# Side-chain changes in a nanobody directed at FlgN

The target is the flagellar protein FlgN from Eubacteriales, and the binder is a 121-residue nanobody.

Target sequence: MENVQEILSEVMKQVYREYKAMMEIENLTRELEDALNRSDKEAAGLILDMRQKEMEKASQAKRAVGEFLESMDEDLREDTKHLLNGELPKERTESEAEKISTISRQRNHTLENILRIDRVLSRRVAGKDSYYND

Starting nanobody: QVQLVESGGALVQPGGSLRLSCAASGFTSGIAIMRWYRQAPGKEREWVAGIRLRKGSTSYEDSVEGRFTISRDDARNTVYLQMNSLKPEDTAVYYCAAIDLGPYGLFTIYWGQGTQVTVSS

Backbone model:
């Protein structure tokens, strides 16, 4: 007997935790932009601290997904990697599989938005010698 | 594992001098920026000085410019804060920070544990 639905349900919960943290990271990144635009160094520092705490939350969820992947048989593991990449293999008809794929696409889109803003902000924090450009 | 270790904090009299050190380890690529911050009792942490490690350019908060000098050891990921003409208002825990890429490729500030500087008669 396989516990595929149970394992996928646990992965789905962790992917959702990661996505929630990613949405908060996006909010904090936009707040950081606003604080820097008004030269509020105190607020910028607090917002950076909050964002880094959310990054740790997202990373914890991602590590938990990795642990579930290691517990899977090879076929399920490969399918789940596709789900985490926002793809949905035809043999995966579980509602959890569809949700993992959908949430993973949303997380990836959110991260792309964050990175575009972050590159601009890093130049403002670090000047033209920002680590992002090197 | 990324680690920043400050040292050199001490009790000094007003007008005295002190040199702080910050050693960085566990970074897999070159650190772009290192900075000193300080936090006095009951106050928020504030930026003091920074150095861009590739160019060596430095910057200072107004109240310490001319008294404090940030510098680096080119052979190591180590920076120093030379503090001259110390005043009681310089009393604080001094923190080293490094700016590098962190999780998801986002710029991240890494902090040390701090070293206590006390300036009193």
């Amino acid at each position: 007997m396989e516990n595929v639905q149970e394992i996928l349900s646990e992965v789905m919960k962790q992917v959702y935790r990661e996505y929630k943290a990613m949405m908060e990271i996006e909010n904090l990144t936009r707040e950081l932009e606003d604080a820097l635009n008004r030269s509020d160094k105190e607020a910028a520092g607090l917002i950076l601290d909050m964002r880094q705490k959310e990054m740790e939350k997202a990373s914890q969820a991602k590590r938990a997904v990795g642990e579930f992947l290691e517990s899977m048989d090879e076929d399920l593991r490969e399918d789940t990697k596709h789900l985490l990449n926002g793809e949905l293999p035809k043999e995966r008809t579980e509602s959890e599989a569809e949700k993992i794929s959908t949430i993973s696409r949303q997380r990836n889109h959110t991260l792309e938005n964050i990175l575009r803003i972050d590159r601009v902000l890093s130049r403002r924090v670090a000047g033209k010698d920002s680590y992002y450009n090197d | 594992q990324v680690q920043l270790v400050e040292s050199g904090g001490a009790l000094v009299q007003p007008g005295g001098s002190l040199r702080l050190s910050c050693a960085a380890s566990g970074f897999t690529s070159g650190i772009a920026i290192m900075r000193w911050y300080r936090q006095a009792p009951g106050k928020e942490r504030e930026w003091v000085a920074g150095i861009r490690l590739r160019k060596g350019s430095t910057s200072y908060e107004d109240s310490v410019e001319g008294r404090f000098t940030i510098s680096r050891d080119d052979a190591r990921n180590t920076v120093y804060l030379q503090m001259n003409s110390l005043k009681p208002e310089d009393t604080a825990v001094y923190y080293c920070a490094a700016i590098d890429l962190g999780p998801y490729g986002l710029f991240t500030i890494y902090w040390g544990q701090g070293t206590q500087v006390t300036v009193s008669s």

Numbering is sequential along each chain and follows no antibody scheme. The target site has a helical face, which includes L48, M55, I114 and V125, and an adjoining stretch carrying D129, Y131 and Y132. The nanobody initially lays CDR3 across the helices, while CDR1 and CDR2 approach that stretch.

All structures and binding outcomes described here are computed predictions, not measurements. Each candidate is made from the best design so far and compared with it.

## 1. L101K and G105Q

In CDR3, L101 rests against target Y131 and Y132, and the backbone of G105 hydrogen-bonds to Y132. All told, the L101K/G105Q variant is predicted to bind more strongly, and both swaps are carried forward.

K101 still touches target Y131, and Q105 keeps the backbone bond. Binder I99 and D100 also engage Y131, while R35 settles against target A126. The benefit may come from a better-seated loop, though neither swap can be credited alone.

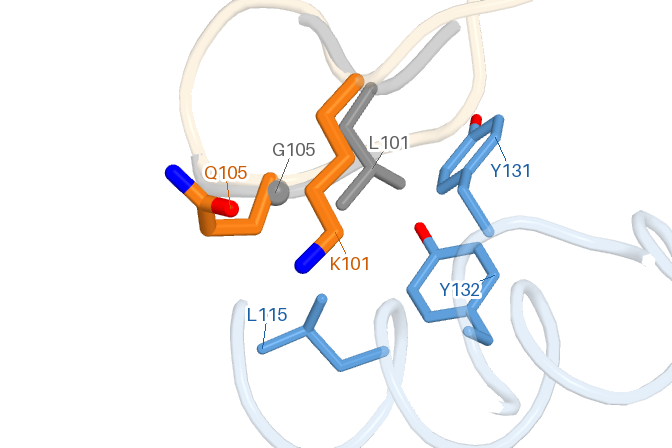
G105Q and L101K, with old side chains in gray, new ones in orange, and target L115, Y131 and Y132 in blue. The close-ups each come from a single predicted structure, whose polar contacts are dashed; some don't hold up in repeat predictions, and the text doesn't count them.

## 2. A32V and Y110E

A32 in CDR1 touches target Y131, whereas Y110 in CDR3 has no consistent partner. The binder bearing A32V and Y110E is predicted to underperform the best design so far and is set aside.

V32 keeps its contact and E110 grazes target Q52, but binder F107 loses a backbone bond to target Y132. The contacts do not reveal which swap is responsible.

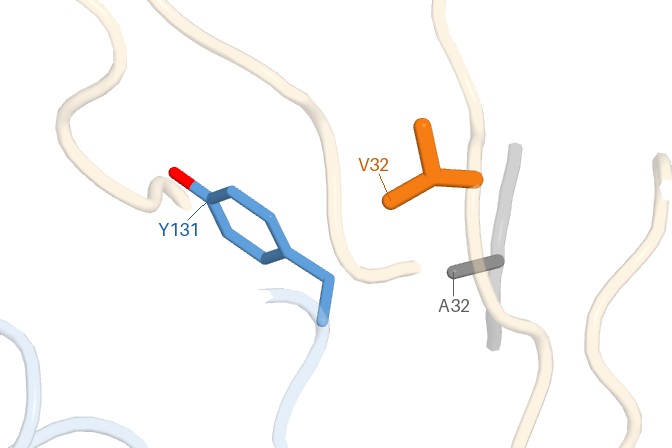
A32V beside target Y131.

## 3. R52Y

R52 in CDR2 lies against target D129 and forms a salt bridge with it. The R52Y variant is expected to bind on par with the best design so far, so arginine stays.

Tyrosine preserves the packing without the charge, which suggests that this salt bridge adds little here.

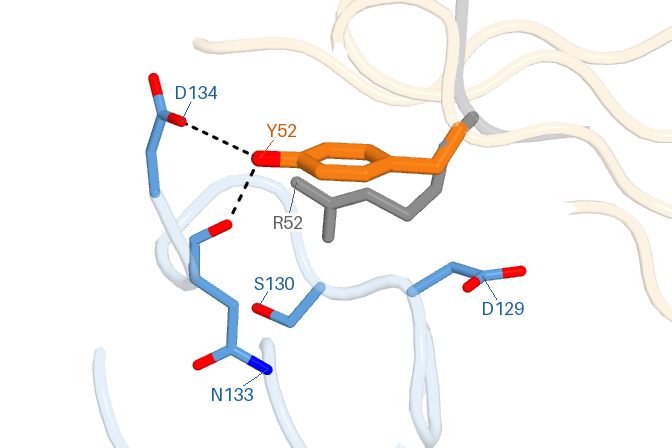
R52Y with target D129, S130, N133 and D134.

## 4. Y104I

Y104 in CDR3 sits among target M22, A58, K62 and L111, hydrogen-bonding to E18 and the A58 backbone. With Y104I, predicted binding weakens sharply, and the swap is dropped.

The variant cannot be placed reliably on the target. Isoleucine is shorter and has no hydroxyl, so it probably can neither fill this site nor satisfy its polar groups.

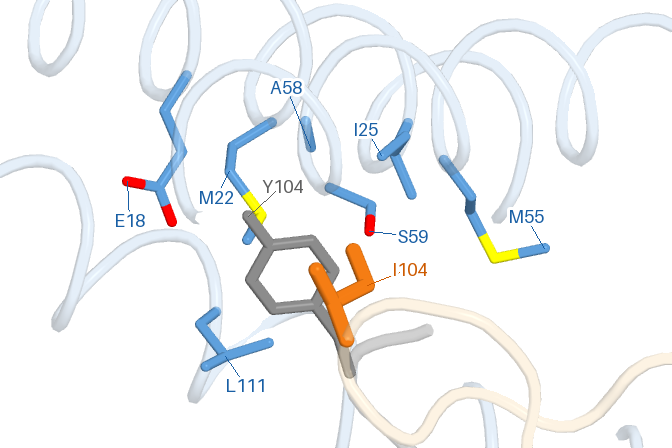
Y104I among target E18, M22, A58 and L111.

## 5. F107K

F107 in CDR3 nestles among target L32, L48, D118, L121, S122, V125 and Y131, and its backbone hydrogen-bonds to the target. The binder with F107K is a weaker predicted hit than the best design so far and is not kept.

The nanobody shifts, and K107 retains only a backbone bond to target R51. Binder R35 also loses its hold on target V125 and A126. A charged, flexible chain seems a poor substitute for a ring in these largely nonpolar surroundings.

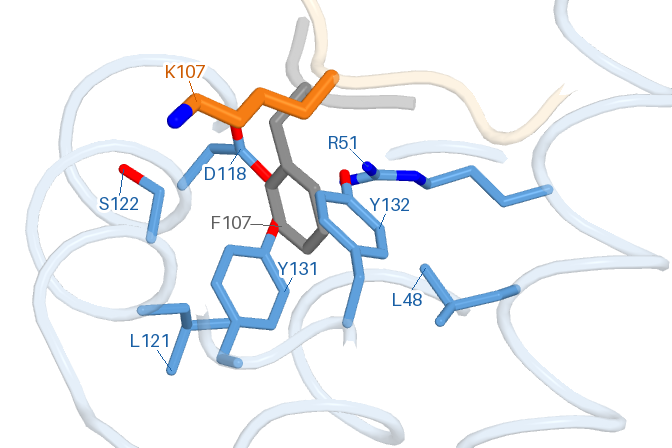
F107K with target L48, R51, D118, L121 and S122.

## 6. D100I and L106R

Within CDR3, the D100 backbone bonds to target Y131, and L106 fits against target M55, I114, L115 and D118. All told, the D100I/L106R variant is computed to bind far more weakly and is discarded.

No dependable arrangement of the complex emerges. Burying arginine in leucine's mostly hydrophobic site is a plausible cause, although D100I may contribute.

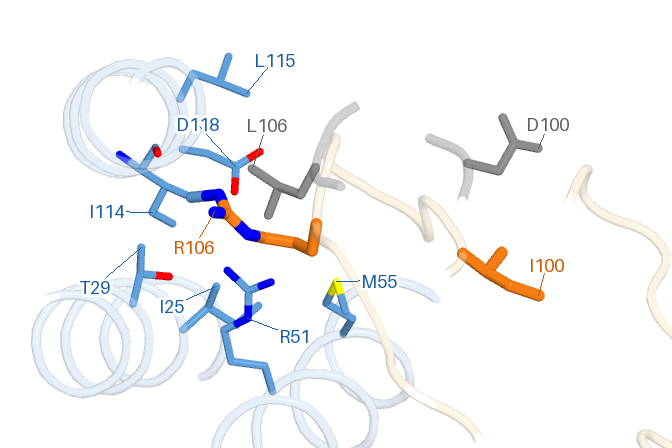
L106R and D100I with target M55, I114, L115 and D118.

## 7. A32Y, I33A and T108N

In CDR1, A32 touches target Y131 and I33 skims A126 and D129; in CDR3, T108 leans on target Q52. The binder bearing A32Y, I33A and T108N is predicted to outperform the best design so far by a wide margin, and all three swaps are adopted.

Y32 lies against target D129 and Y131 and hydrogen-bonds to D134. A33 meets target D129, while N108 touches target L48 and bonds to Q52. Binder R35 gains a salt bridge to D129, and framework Y37 bonds to the target V125 backbone, although some contacts lapse, including binder R54's salt bridge to D134. The smaller residue at 33 may let the target loop draw closer, but the individual contributions cannot be separated.

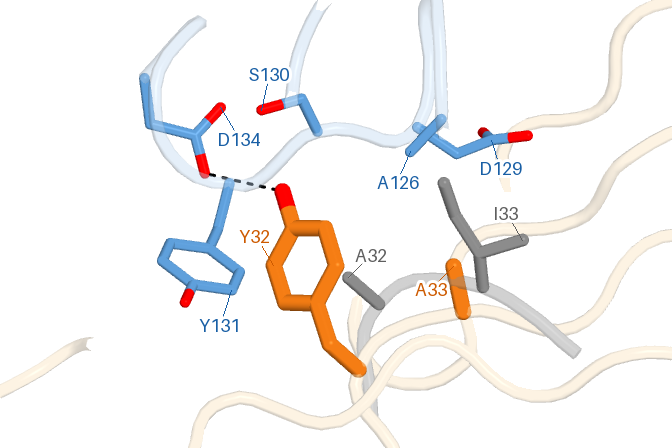
A32Y and I33A with target A126, D129, Y131 and D134.

## 8. R52H and I109L

R52 in CDR2 now pairs with target D134, and I109 in CDR3 contacts target V125. The R52H/I109L variant is expected to bind much more weakly than the best design so far and is rejected.

H52 has no stable partner, and L109 only brushes target L48. The nanobody moves, separating Y32 from target D129, Y131 and D134. Since position 52 tolerated tyrosine earlier, lost charge may not be the whole explanation; altered branching at 109 could also matter.

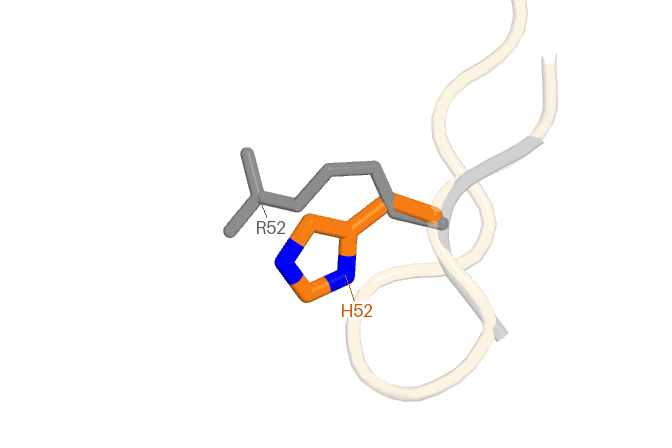
R52H, with the old binder laid onto the new pose and no target residue near enough to draw.

## 9. G102M

G102 in CDR3 makes only glancing contact with target M55 and Y131. With G102M, modelled binding holds steady, and glycine is retained.

Methionine reaches target Q52 and M55, and binder Y110 gains a hydrogen bond to Q52. There appears to be room here, but the added contacts bring no evident benefit.

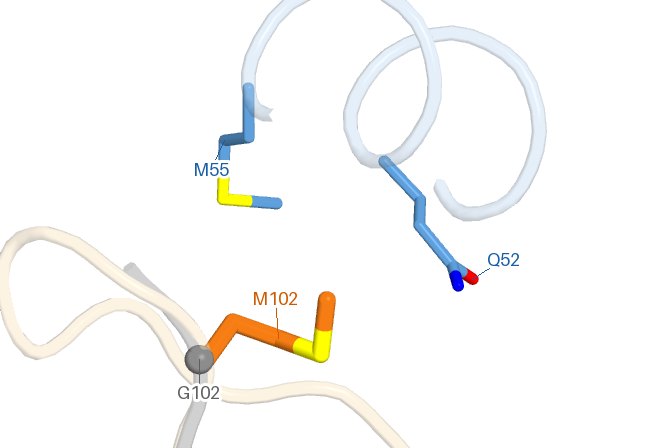
G102M beside target Q52 and M55.

## 10. I99L, D100L and I109T

These CDR3 swaps replace I99, which touches target A126, D100, which grazes target Y131, and I109, which rests on target V125. The binder with all three is a far weaker predicted hit, and none is kept.

L99 contacts target A126 and D129, L100 has no lasting contact, and T109 scarcely reaches target L48 and V125. Binder Y32 and A33 both lose their packing against D129. Poorer nonpolar contact at 109 and a disturbed CDR1 are possible causes.

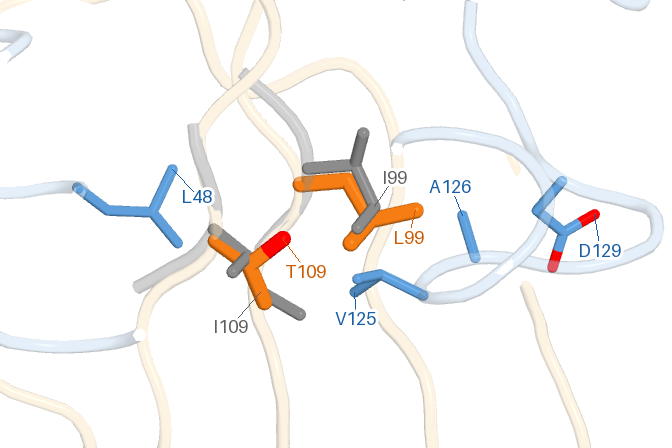
I99L and I109T with target L48, V125, A126 and D129.

## 11. Y32T, D100L and L106Y

Y32 in CDR1 engages target D129, Y131 and D134. In CDR3, D100 skims target Y131 and L106 contacts target M55, I114 and D118. All told, the Y32T/D100L/L106Y variant is predicted to bind far more weakly and is abandoned.

Its position on the target is uncertain. Threonine probably lacks the reach of Y32, and tyrosine may crowd the leucine site, but any of the swaps could be responsible.

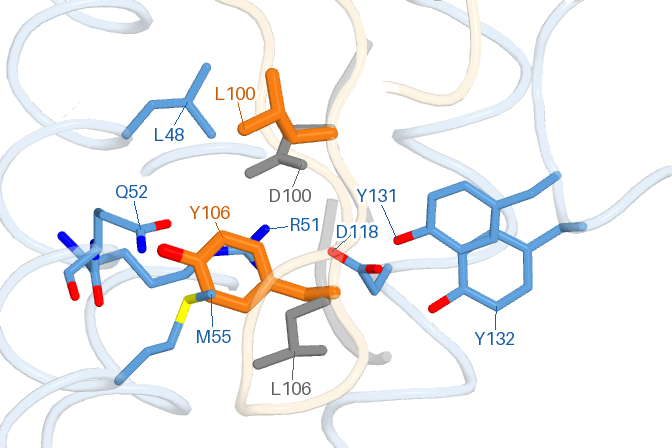
L106Y and D100L, laid onto the earlier design's pose, with target R51, M55, D118 and Y131.

## 12. R35M, R52H and F107N

R35 in CDR1 bonds to the target backbone at V125 and A126 and pairs with D129. R52 in CDR2 pairs with target D134, and F107 in CDR3 occupies its site between the helices. The binder bearing R35M, R52H and F107N is predicted to fall far short of the best design so far and is dropped.

No trustworthy complex is obtained. Removing salt bridges and aromatic packing together probably undermines both parts of the interface.

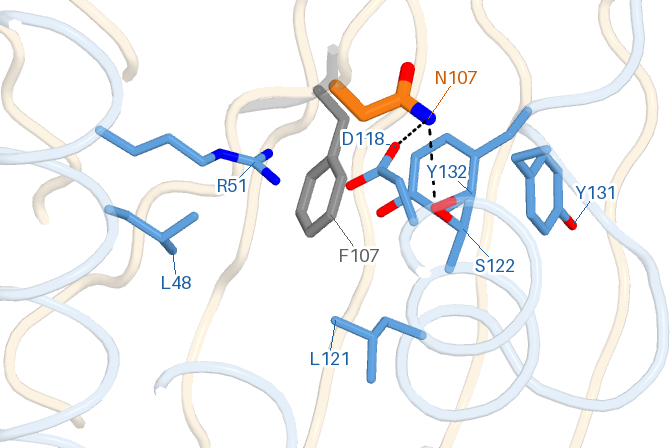
F107N among target L48, R51, D118, L121 and Y131.

## 13. M34Y

M34 in CDR1 makes no sustained contact with the target. The M34Y variant is expected to bind more strongly than the best design so far, and the swap is carried forward.

Y34 has no regular target partner either. Binder Y32 gains packing against target D134, while R52 loses its salt bridge to that residue. The effect seems indirect, perhaps through the shape of CDR1.

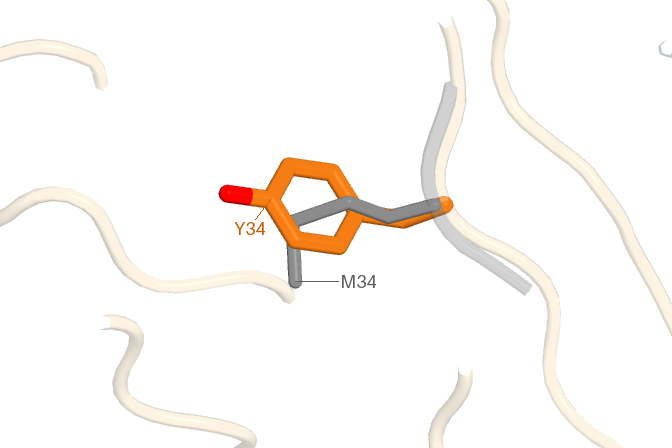
M34Y, with no target residue close enough to draw.

## 14. R35K

R35 in CDR1 holds the target backbone at V125 and A126 while forming a salt bridge with D129. With R35K, predicted binding weakens greatly, so arginine remains.

Lysine keeps the salt bridge and the A126 bond but loses the V125 bond and the packing against A126. Binder Y32 and A33 also lose packing on the target loop. Charge alone appears insufficient: arginine's broad guanidinium group can bridge acceptors that lysine probably cannot reach together.

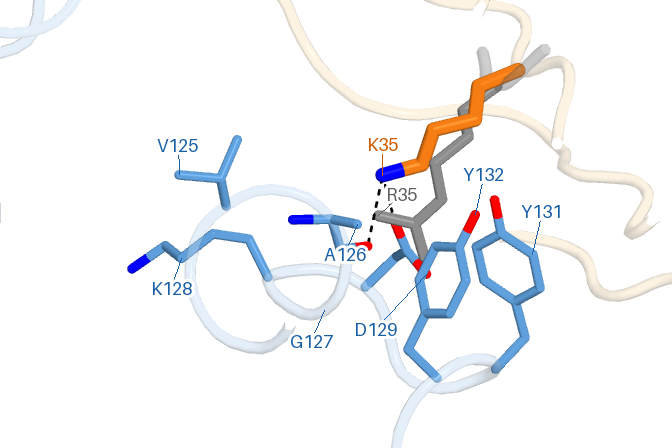
R35K with target V125, A126 and D129.

## 15. N108I and Y110H

In CDR3, N108 touches target L48 and hydrogen-bonds to Q52, which binder Y110 just reaches. The binder with N108I and Y110H is a much weaker computed hit and is set aside.

I108 lies against target Q52 and M55 without the hydrogen bond, and H110 finds no steady partner. The nanobody shifts, and Y32 loses its grip on target D129, Y131 and D134. The asparagine may help align the binder, though Y110H clouds that inference.

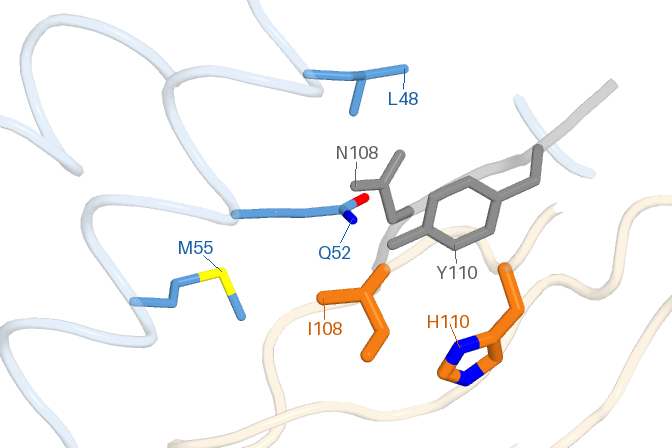
N108I and Y110H with target L48, Q52 and M55.

## 16. G50M

G50 in CDR2 lies just within reach of target D129. All told, the G50M variant is predicted to bind far more weakly and is rejected.

The complex has no reliable geometry. A long side chain here may obstruct the target loop or displace neighbouring binder residues.

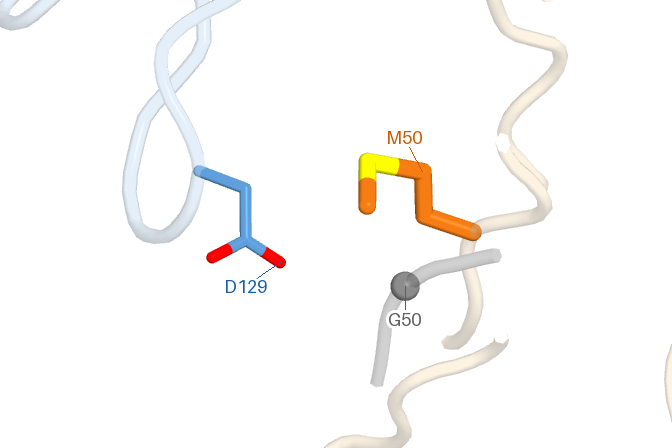
G50M near target D129.

## 17. P103E

P103 in CDR3 rests on target M55. The binder bearing P103E is predicted to underperform the best design so far severely, and proline stays.

Glutamate hydrogen-bonds to target S59 but gives up M55. Binder Y104 loses packing against target K62, as does Y32 against target D134. Proline likely supplies both a nonpolar contact and a backbone constraint that positions Y104.

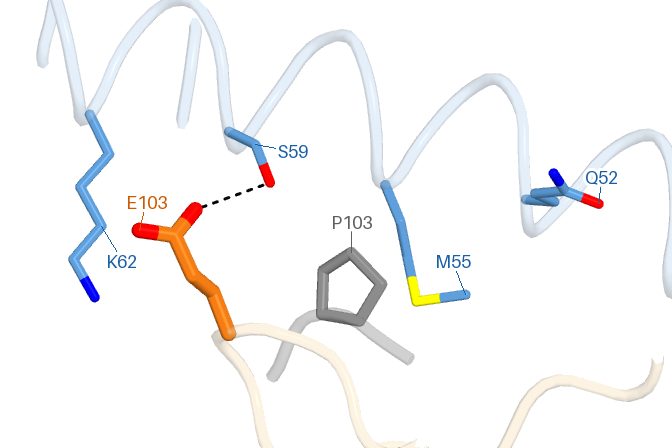
P103E with target Q52, M55, S59 and K62.

## 18. A33K and Y110L

A33 in CDR1 sits against target D129, and Y110 in CDR3 brushes target Q52. The A33K/Y110L variant is expected to bind much more weakly than the best design so far and is not adopted.

K33 forms a salt bridge with target D129, bonds to the backbone of D129 and S130, and touches Y131; L110 has no persistent contact. However, binder R35 and Y37 both lose their bonds to target V125. Lysine may win its contacts at the expense of more valuable ones, although Y110L could share the blame.

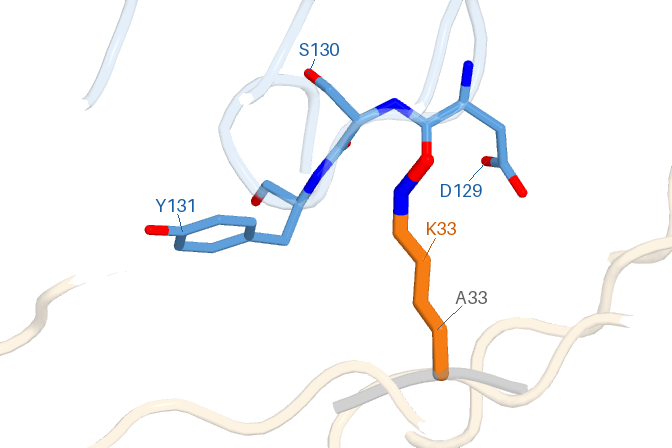
A33K with target D129, S130 and Y131.

## The resulting design

The best design overall is candidate 13, which carries A32Y, I33A, M34Y, L101K, G105Q and T108N. It is predicted to bind far better than the starting nanobody, with a confidently modelled interface.

Final sequence: QVQLVESGGALVQPGGSLRLSCAASGFTSGIYAYRWYRQAPGKEREWVAGIRLRKGSTSYEDSVEGRFTISRDDARNTVYLQMNSLKPEDTAVYYCAAIDKGPYQLFNIYWGQGTQVTVSS

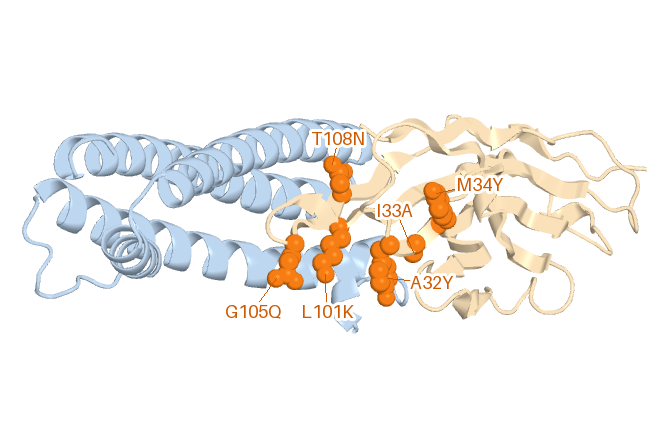
The final complex, with the target in pale blue, the binder in pale orange, and side chains that differ from the start as orange spheres.

## What FlgN wants from a binder

On the helical face, the predictions favor a CDR3 with proline at 103, a hydrogen-bonding tyrosine at 104 and a nonpolar ring at 107, each supported by a single swap. Evidence from combined swaps also points to leucine at 106, asparagine at 108 facing target Q52, and isoleucine at 109 against target V125.

From target V125 to D134, they favor arginine at binder position 35, where it links the target backbone to D129. Binder Y32 and A33 are favored as part of a group with N108, as is the pair K101 and Q105, while Y34 appears to help indirectly. Positions 52 and 102 accept tyrosine and methionine, respectively, without gain.

The predictions argue against charge at 103 or 107, and probably at 106, as well as bulk at 50 and even lysine at 35. They also discourage new contacts that cost the binder its existing hold on target V125, D129 and D134.